# Fitting a minibinder to the small subunit of 3-isopropylmalate dehydratase

How can one face of a beta sheet suit a surface where charged side chains, exposed backbone and hydrophobic patches lie close together? Covering a nonpolar group releases water favorably, while covering a polar group has a cost unless a new partner replaces that water.

The target posing this problem is the small subunit of 3-isopropylmalate dehydratase from Lachnospiraceae, and the binder has 66 residues. Every structure and outcome here reflects a computer model's picture of the interface, and none was measured in a laboratory.

Target sequence: MSQIFVFHSDVDTDQIIASQYLLLPNIEEMKGHTFESLDGSFAAKVQPGDIIVADENFGCGSSREQAPAVLKALGVKAVIAKSFARIFYRNAINIGLPVLVCKDIQAAASPEKTAELDLTEGAIVLDGETYHCTKLPEYMQQILNQGGLIASLNQD

Starting binder: MIKLIDAEYDGKEYLIIKAGNEYQVAVEEDGKLIIYEAETEEEKEELNKKGDELIKKYAIKVTEIN

Folding the sequences together gives this model.
């Protein structure tokens, strides 16, 4: 069971990780500032396996590789949104952060609900109700379930 | 092997994920990705053909993900 963190439309990359923190030497030092302007307690509350739910255009704004990276470093299992900005989606896939499109999820999600996410099926169950997301190719999902692409690179 | 391909065709920007013989094809619209859906086997074949054509003829950047 995963906790759900719900955000609005047009969450931009500066709101995910502010530009002033990009001067820090690595993602591990940045991650404590994730969502600081939107939910200053997020980094302290989030647990590995937790889920972000958002609405339209998640990850908009300037290109910022660190934005999906800090989410992955905090152990976020996936970001589920109605749509994603191109560059955020591309960067998330490249580092192995699962990103799923689901049109109806934001209105149904709330902090009081817990979730079960099946990345292989692209399905999330919220308090017994199943929502279907756009799936990644099956082979890609298997790799993500086995620890992601960034983890394999770091082991070498 | 997984490939992440940026392509440009007919004034539109595409993002393709190729994993073996499976494809996800998305087009950018108003800064957002619209992911093509395929329900039937015929639709899946058409989508794979579209993805393959975009990669072979219109790719501008290819990233391999291991």
């Amino acid at each position: 069971m995963s906790q759900i963190f719900v955000f609005h439309s047009d969450v931009d990359t500066d709101q995910i990780i502010a530009s002033q923190y990009l001067l820090l030497p690595n993602i591990e030092e940045m991650k404590g500032h994730t969502f600081e302007s939107l939910d200053g307690s997020f980094a302290a509350k989030v647990q590995p396996g937790d889920i972000i739910v958002a609405d339209e255009n998640f990850g908009c704004g300037s290109s910022r590789e660190q934005a999906p990276a800090v989410l992955k470093a905090l152990g976020v299992k996936a970001v589920i949104a109605k749509s994603f900005a191109r560059i955020f989606y591309r960067n998330a896939i490249n580092i192995g952060l699962p990103v799923l499109v689901c049109k109806d999820i934001q209105a149904a999600a709330s902090p009081e609900k817990t979730a079960e996410l099946d990345l292989t099926e692209g399905a999330i169950v919220l308090d017994g109700e199943t929502y279907h997301c756009t799936k990644l190719p099956e082979y890609m999902q298997q790799i993500l379930n086995q620890g992601g692409l960034i983890a394999s690179l770091n082991q070498d | 092997m997984i490939k992440l391909i940026d392509a440009e065709y007919d004034g539109k920007e595409y993002l393709i994920i190729k994993a073996g013989n499976e494809y996800q094809v998305a087009v950018e619209e108003d800064g957002k990705l619209i992911i093509y859906e395929a329900e039937t086997e015929e639709e899946k074949e058409e989508l794979n053909k579209k993805g393959d054509e975009l990669i072979k003829k219109y790719a501008i950047k290819v990233t391999e993900i291991n």

Each candidate is made from, and compared with, the best design so far, called the parent. Residues belong to the binder unless identified as the target's.

## Candidate 1

Leu33 lies against target Arg86 and Tyr89 and pairs its backbone with target Phe84, while Thr63 hydrogen-bonds to target Arg90. What follows from changing Leu33 to Val and Thr63 to Ile?

Prediction: This candidate is expected to be a much weaker binder and is set aside. No reliable bound arrangement emerges. Valine has less reach and isoleucine lacks a hydroxyl, so either substitution could contribute.

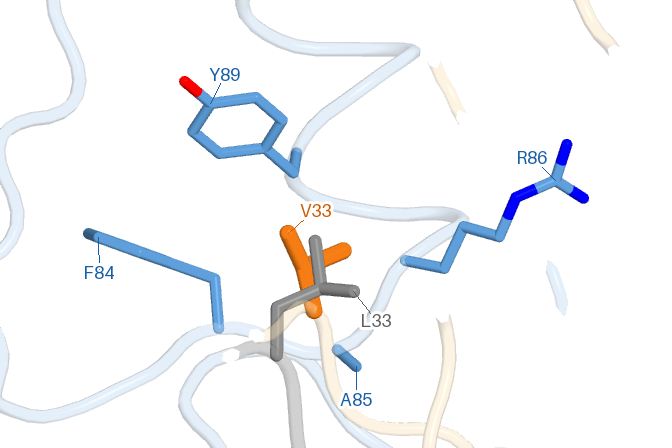
Leu33 to Val beside target Phe84, Arg86 and Tyr89, with the old side chain gray, the new one orange and target residues blue. Only one of the repeated predictions is pictured each time, with dashes for its possible hydrogen bonds; the text follows the consensus of the predictions, so the two can differ.

## Candidate 2

Ala7, on the first strand, only grazes target Arg86. What happens on changing Ala7 to Tyr?

Prediction: The design is predicted to bind much more weakly, and the parent stays. Its placement on the target is uncertain, so contacts offer no explanation. Perhaps the large ring disturbs the binder's own packing.

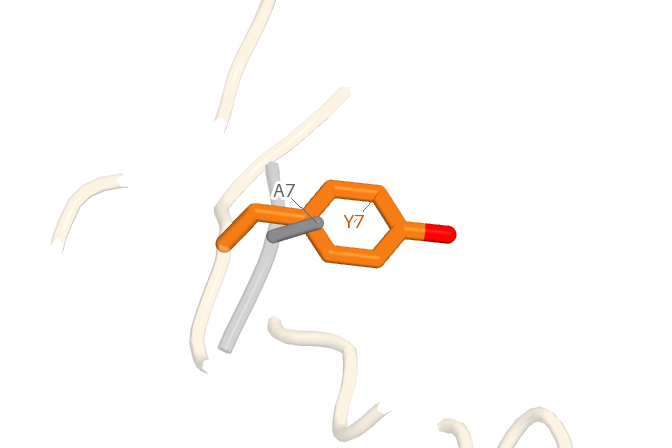
Ala7 to Tyr, with no target residue near enough to draw.

## Candidate 3

Glu22, on the third strand, hydrogen-bonds to the backbone of target Glu138 and lies near its negative side chain. How does Glu22 to Phe fare?

Prediction: It is predicted to bind much more tightly and becomes the parent. The ring rests on target Pro137 and Met140, probably replacing charge repulsion with hydrophobic burial. Nearby, Ile2 shifts from target Tyr139 to target Leu144, and Ile17 from target Ile93 to target Tyr89.

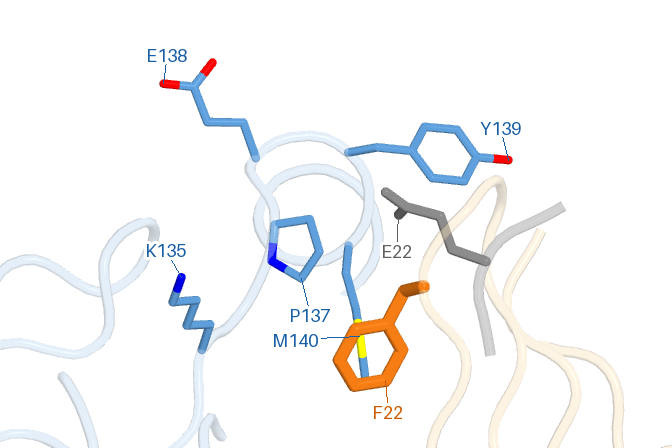
Glu22 to Phe near target Pro137, Glu138 and Met140.

## Candidate 4

Glu28, also on the third strand, leans against target Arg86 and forms a salt bridge with it. What does Glu28 to Met do?

Prediction: The result is a poorer predicted binder, so Glu28 stays. Methionine still touches the arginine but cannot offset its charge, which likely explains the decline. The Glu13 salt bridge and Gly31 backbone hydrogen bond to that arginine also disappear.

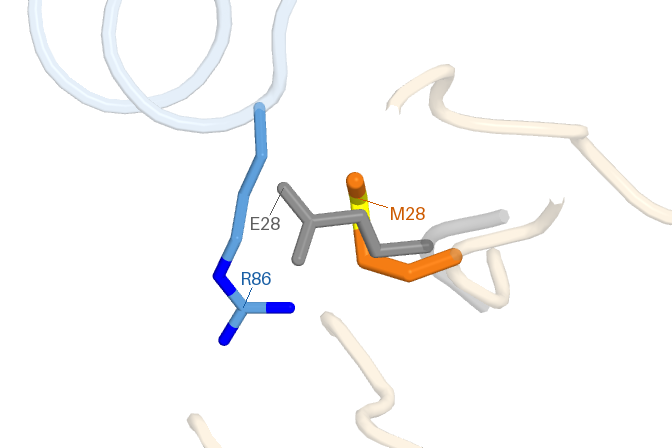
Glu28 to Met beside target Arg86.

## Candidate 5

Gly31 sits in a loop, its backbone hydrogen-bonded to that of target Arg86. What is the effect of Gly31 to Thr?

Prediction: Expected binding is about the same, and the parent is retained. Threonine loses the hydrogen bond and only brushes target Asn57, Phe84, Ala85 and Arg86. The bond may be dispensable, or these light contacts may compensate.

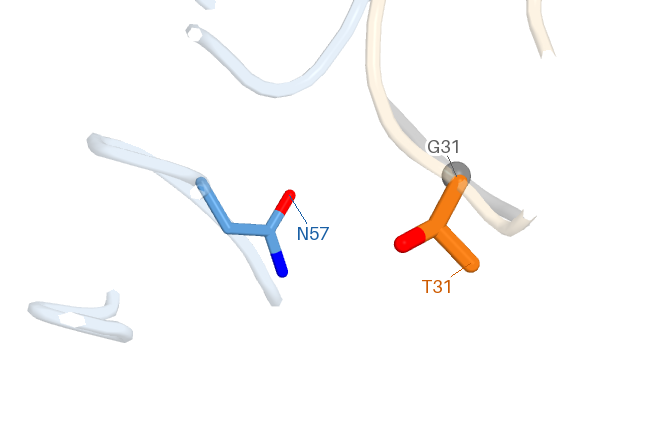
Gly31 to Thr near target Asn57.

## Candidate 6

Phe22 covers target Pro137 and Met140. What comes of adding a hydroxyl by changing Phe22 to Tyr?

Prediction: This version is predicted to bind more weakly and is dropped. Tyrosine meets the same residues, while Leu4 loses touch with target Asn94. The hydroxyl gains no hydrogen bond to the target, so it may be costly to place beside this nonpolar patch.

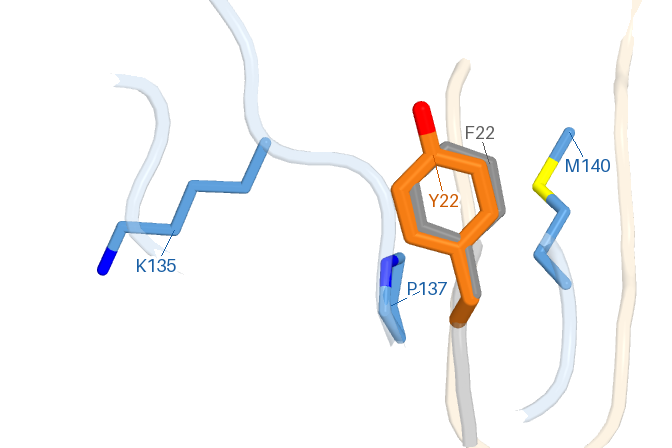
Phe22 to Tyr with target Lys135, Pro137 and Met140.

## Candidate 7

Glu28 pairs with the charge of target Arg86, and Leu33 contacts target Phe84, Arg86 and Tyr89. What happens with Glu28 to Gly and Leu33 to Gly together?

Prediction: A much weaker binder is expected, and the parent stands. The model finds no convincing complex. Removing both side chains sacrifices charge pairing and packing and may loosen the strands, though these effects cannot be separated here.

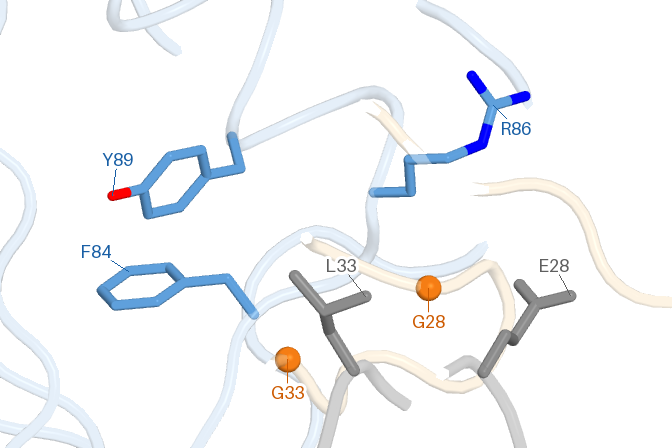
Leu33 to Gly and Glu28 to Gly near target Phe84, Arg86 and Tyr89.

## Candidate 8

On the fourth strand, Leu33 bonds to the backbone of target Phe84 and nestles against target Arg86 and Tyr89. How does Leu33 to Val fare alone?

Prediction: It is a poorer predicted binder, so leucine remains. Valine keeps those contacts, but Ile17 and Ile35 both lose target Tyr89. The shorter, beta-branched side chain may alter how the surrounding sheet meets that ring.

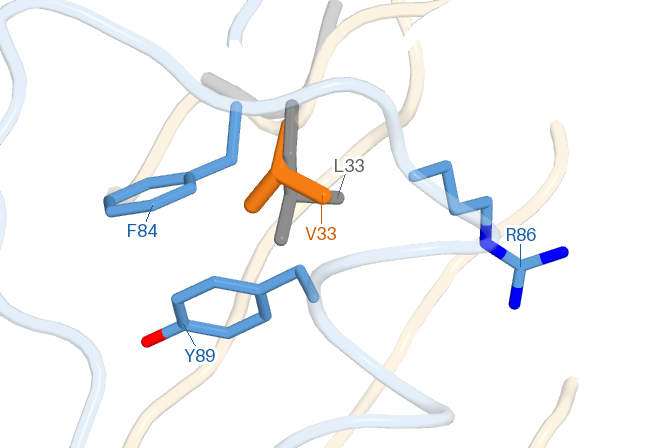
Leu33 to Val with target Phe84, Arg86 and Tyr89.

## Candidate 9

Leu15, on the second strand, touches target Tyr89 and Arg90, while Lys32 contacts target Asn57 and forms a salt bridge with target Glu56. What do Leu15 to Asn and Lys32 to Leu do?

Prediction: The candidate is predicted to bind much more weakly and is discarded. It has no dependable position on the target. Putting a polar amide into a packed site is one plausible cause, but neither substitution is tested alone.

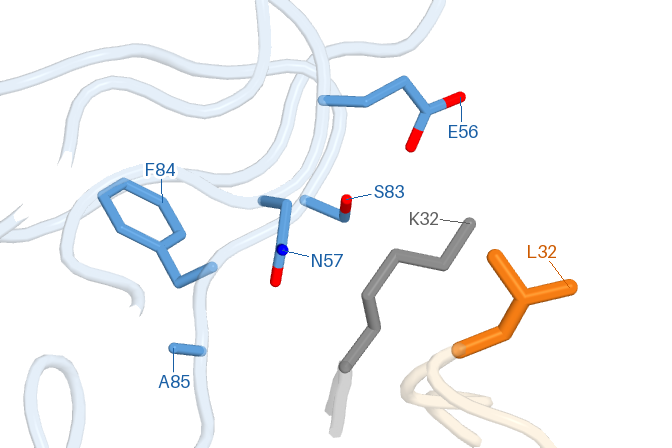
Lys32 to Leu, with the variant laid onto the parent's pose near target Glu56, Asn57 and Ser83.

## Candidate 10

Met1 makes a backbone hydrogen bond to target Tyr139, which the loop residue Gly20 scarcely reaches. What follows from Met1 to Lys with Gly20 to Asn?

Prediction: The pair gives a far poorer predicted binder and is not kept. Lys1 preserves the hydrogen bond, and Asn20 now lies against target Tyr139. The contacts do not explain this result.

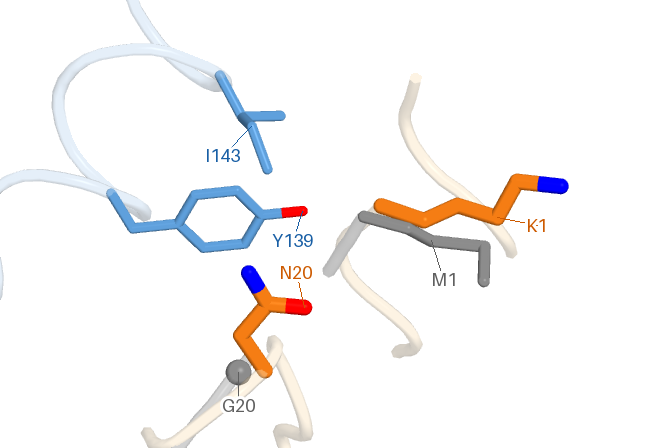
Met1 to Lys and Gly20 to Asn near target Tyr139 and Ile143.

## Candidate 11

Glu13 forms a salt bridge with target Arg86, and Lys32 forms one with target Glu56 while touching target Asn57. How do Glu13 to Gln and Lys32 to Gln fare?

Prediction: This design is expected to be a stronger binder, and both substitutions carry forward. The salt bridges go, but Gln13 still touches target Arg86, and Gln32 keeps target Asn57 while hydrogen-bonding to target Ser83. Neutral amides may cost less to draw out of water, though the credit cannot be divided between them.

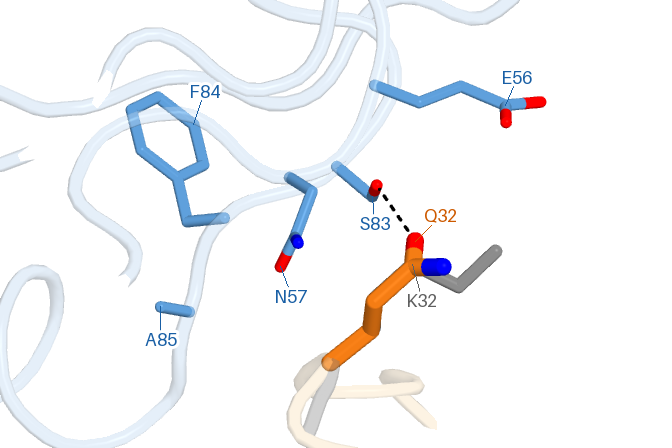
Lys32 to Gln beside target Glu56, Asn57 and Ser83.

## Candidate 12

Ala26, on the third strand, has no lasting contact with the target. What does Ala26 to Gly do?

Prediction: The candidate is predicted to bind more tightly and takes over as parent. Glycine makes no steady contact either, but Gln24 now settles against target Tyr89, while Ile35 leaves target Val101. Removing the methyl group may act indirectly by letting the sheet adjust.

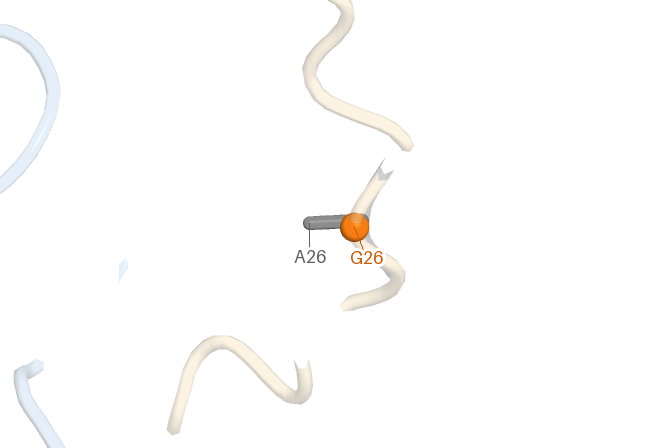
Ala26 to Gly, with no target residue close enough to show.

## Candidate 13

Gln24 both rests on target Tyr89 and hydrogen-bonds to it. What is the effect of Gln24 to Lys?

Prediction: A much weaker binder is expected, so glutamine stays. Lysine bonds instead to the backbone of target Lys135, and Ile2, Ile17 and Phe22 each lose some hydrophobic contact. A neutral amide probably suits the spot beside the tyrosine better than a longer, charged chain.

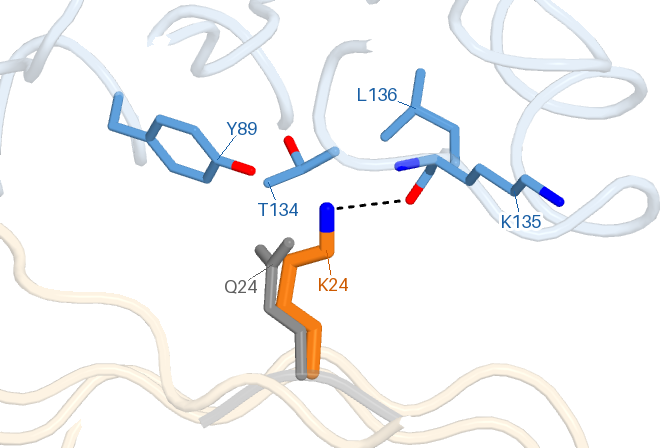
Gln24 to Lys near target Tyr89, Thr134 and Lys135.

## Candidate 14

Gln32 engages target Asn57 and Ser83, and the loop residue Glu37 forms a salt bridge with target Lys103. What comes of Gln32 to Ala with Glu37 to Tyr?

Prediction: This is a far poorer predicted binder, and the parent is unchanged. Ala32 only skims the surface, Tyr37 finds no steady partner, and Gln24 and Ile35 lose their packing against target Tyr89. Lost polar interactions at either position could be responsible.

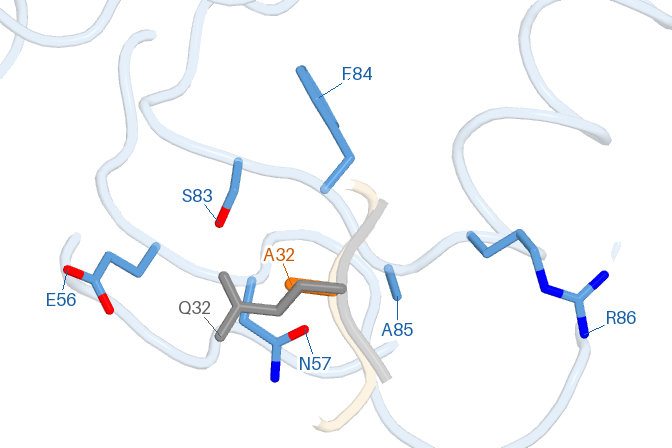
Gln32 to Ala near target Asn57, Ser83 and Phe84.

## Candidate 15

Gln13 lies along target Arg86, and Phe22 sits on target Pro137 and Met140. What happens with Gln13 to Ser and Phe22 to Glu?

Prediction: The design is predicted to bind much more weakly and is set aside. Ser13 hardly reaches the arginine. Glu22 regains its bond to the backbone of target Glu138, along with the nearby like charge, and loses target Met140. This fits the preference seen in candidate 3, although serine may contribute too.

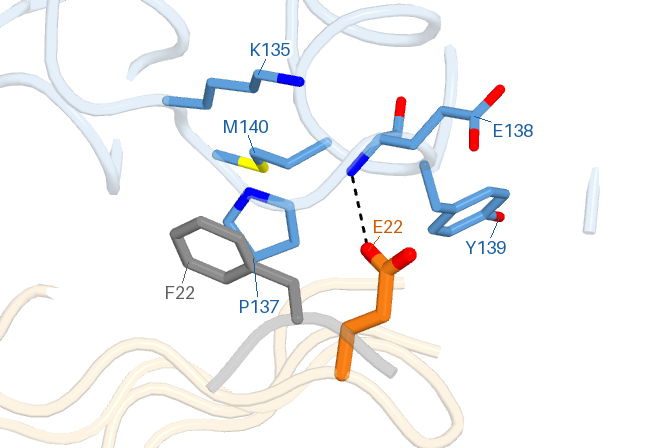
Phe22 to Glu beside target Pro137, Glu138 and Met140.

## Candidate 16

Ile35, on the fourth strand, presses against target Tyr89. How does Ile35 to Val fare?

Prediction: It is expected to be a weaker binder, so isoleucine is retained. Valine touches target Val101 instead, and Glu37 loses its salt bridge to target Lys103. Isoleucine's extra carbon probably helps it reach the tyrosine.

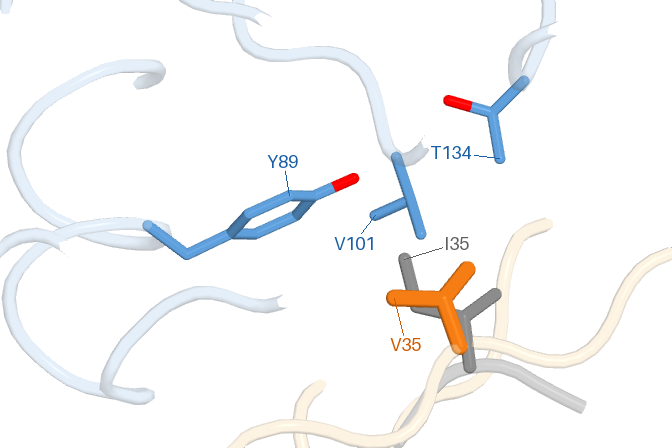
Ile35 to Val with target Tyr89, Val101 and Thr134.

## Candidate 17

Glu28 still lies against target Arg86 and pairs with its charge. What does Glu28 to Ile do?

Prediction: The outcome is a far poorer predicted binder, which is not adopted. Isoleucine touches the arginine without a salt bridge, and Leu4 loses target Arg90 and Asn94. Gln13 gains a hydrogen bond to target Arg86, but the missing negative charge seems to matter more, in keeping with the methionine result.

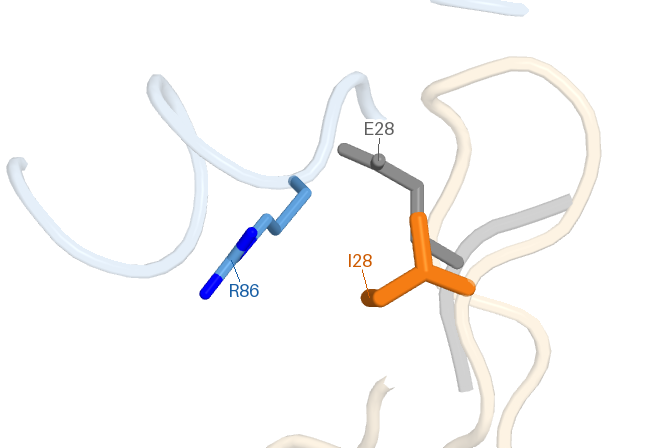
Glu28 to Ile beside target Arg86.

## Candidate 18

Ile2 fits against target Met140, Ile143 and Leu144, while Gln24 touches and hydrogen-bonds to target Tyr89. What follows from Ile2 to Val with Gln24 to Gly?

Prediction: This candidate is predicted to bind much more weakly, and the parent stays. No trustworthy complex is obtained. Reduced hydrophobic reach and loss of the amide could each play a part.

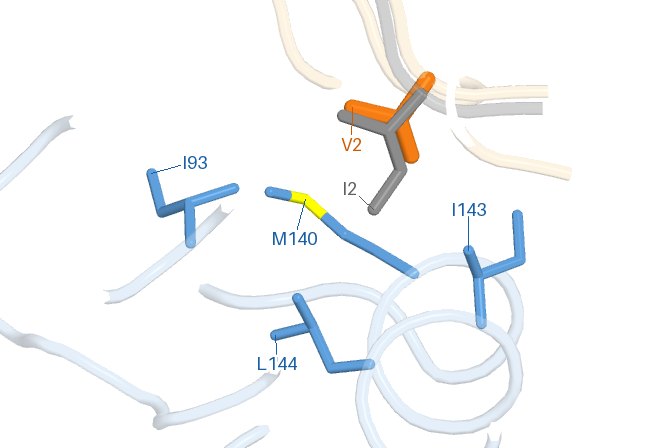
Ile2 to Val, with the variant laid onto the parent's pose near target Ile93, Met140, Ile143 and Leu144.

## The resulting design

Candidate 12 is the best overall, carrying Glu13 to Gln, Glu22 to Phe, Ala26 to Gly and Lys32 to Gln. It is predicted to bind much more tightly than the starting design, and its interface is modelled with confidence.

Final binder: MIKLIDAEYDGKQYLIIKAGNFYQVGVEEDGQLIIYEAETEEEKEELNKKGDELIKKYAIKVTEIN

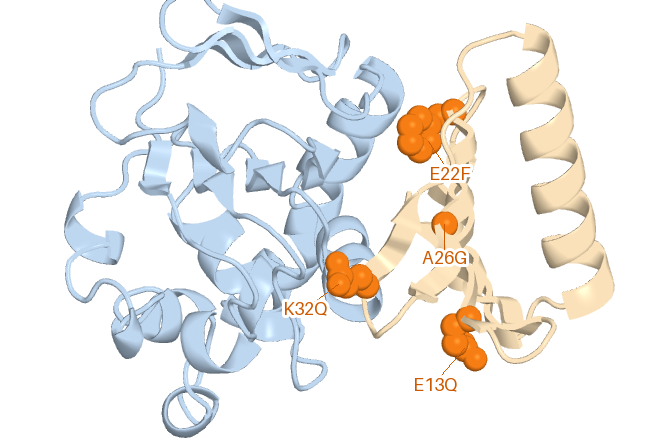
The whole final complex, with the target pale blue, the binder pale orange and side chains that differ from the start as orange spheres.

## What this target wants from a binder

The predictions favor nonpolar cover for the patch around target Pro137 and Met140. Phenylalanine at binder position 22 does better than tyrosine and far better than glutamate, while Ile2 covers the adjoining target helix.

Around target Tyr89, they favor a neutral hydrogen-bonding amide at position 24 and the full reach of Leu33 and Ile35. Glycine is preferred to alanine at position 26, apparently through an indirect effect.

Charge is favored selectively. Target Arg86 is best served by an acid at position 28, yet glutamines at positions 13 and 32, taken together, outperform the original charged residues. Leu4, Asp6, Leu15, Thr63 and Ile65 complete the modelled interface along the target helix bearing Arg90, though their individual importance is untested.

The predictions argue against an acid near target Glu138, a hydrophobic replacement for Glu28, lysine at position 24, tyrosine at position 7, and shortening Leu33 or Ile35 to valine.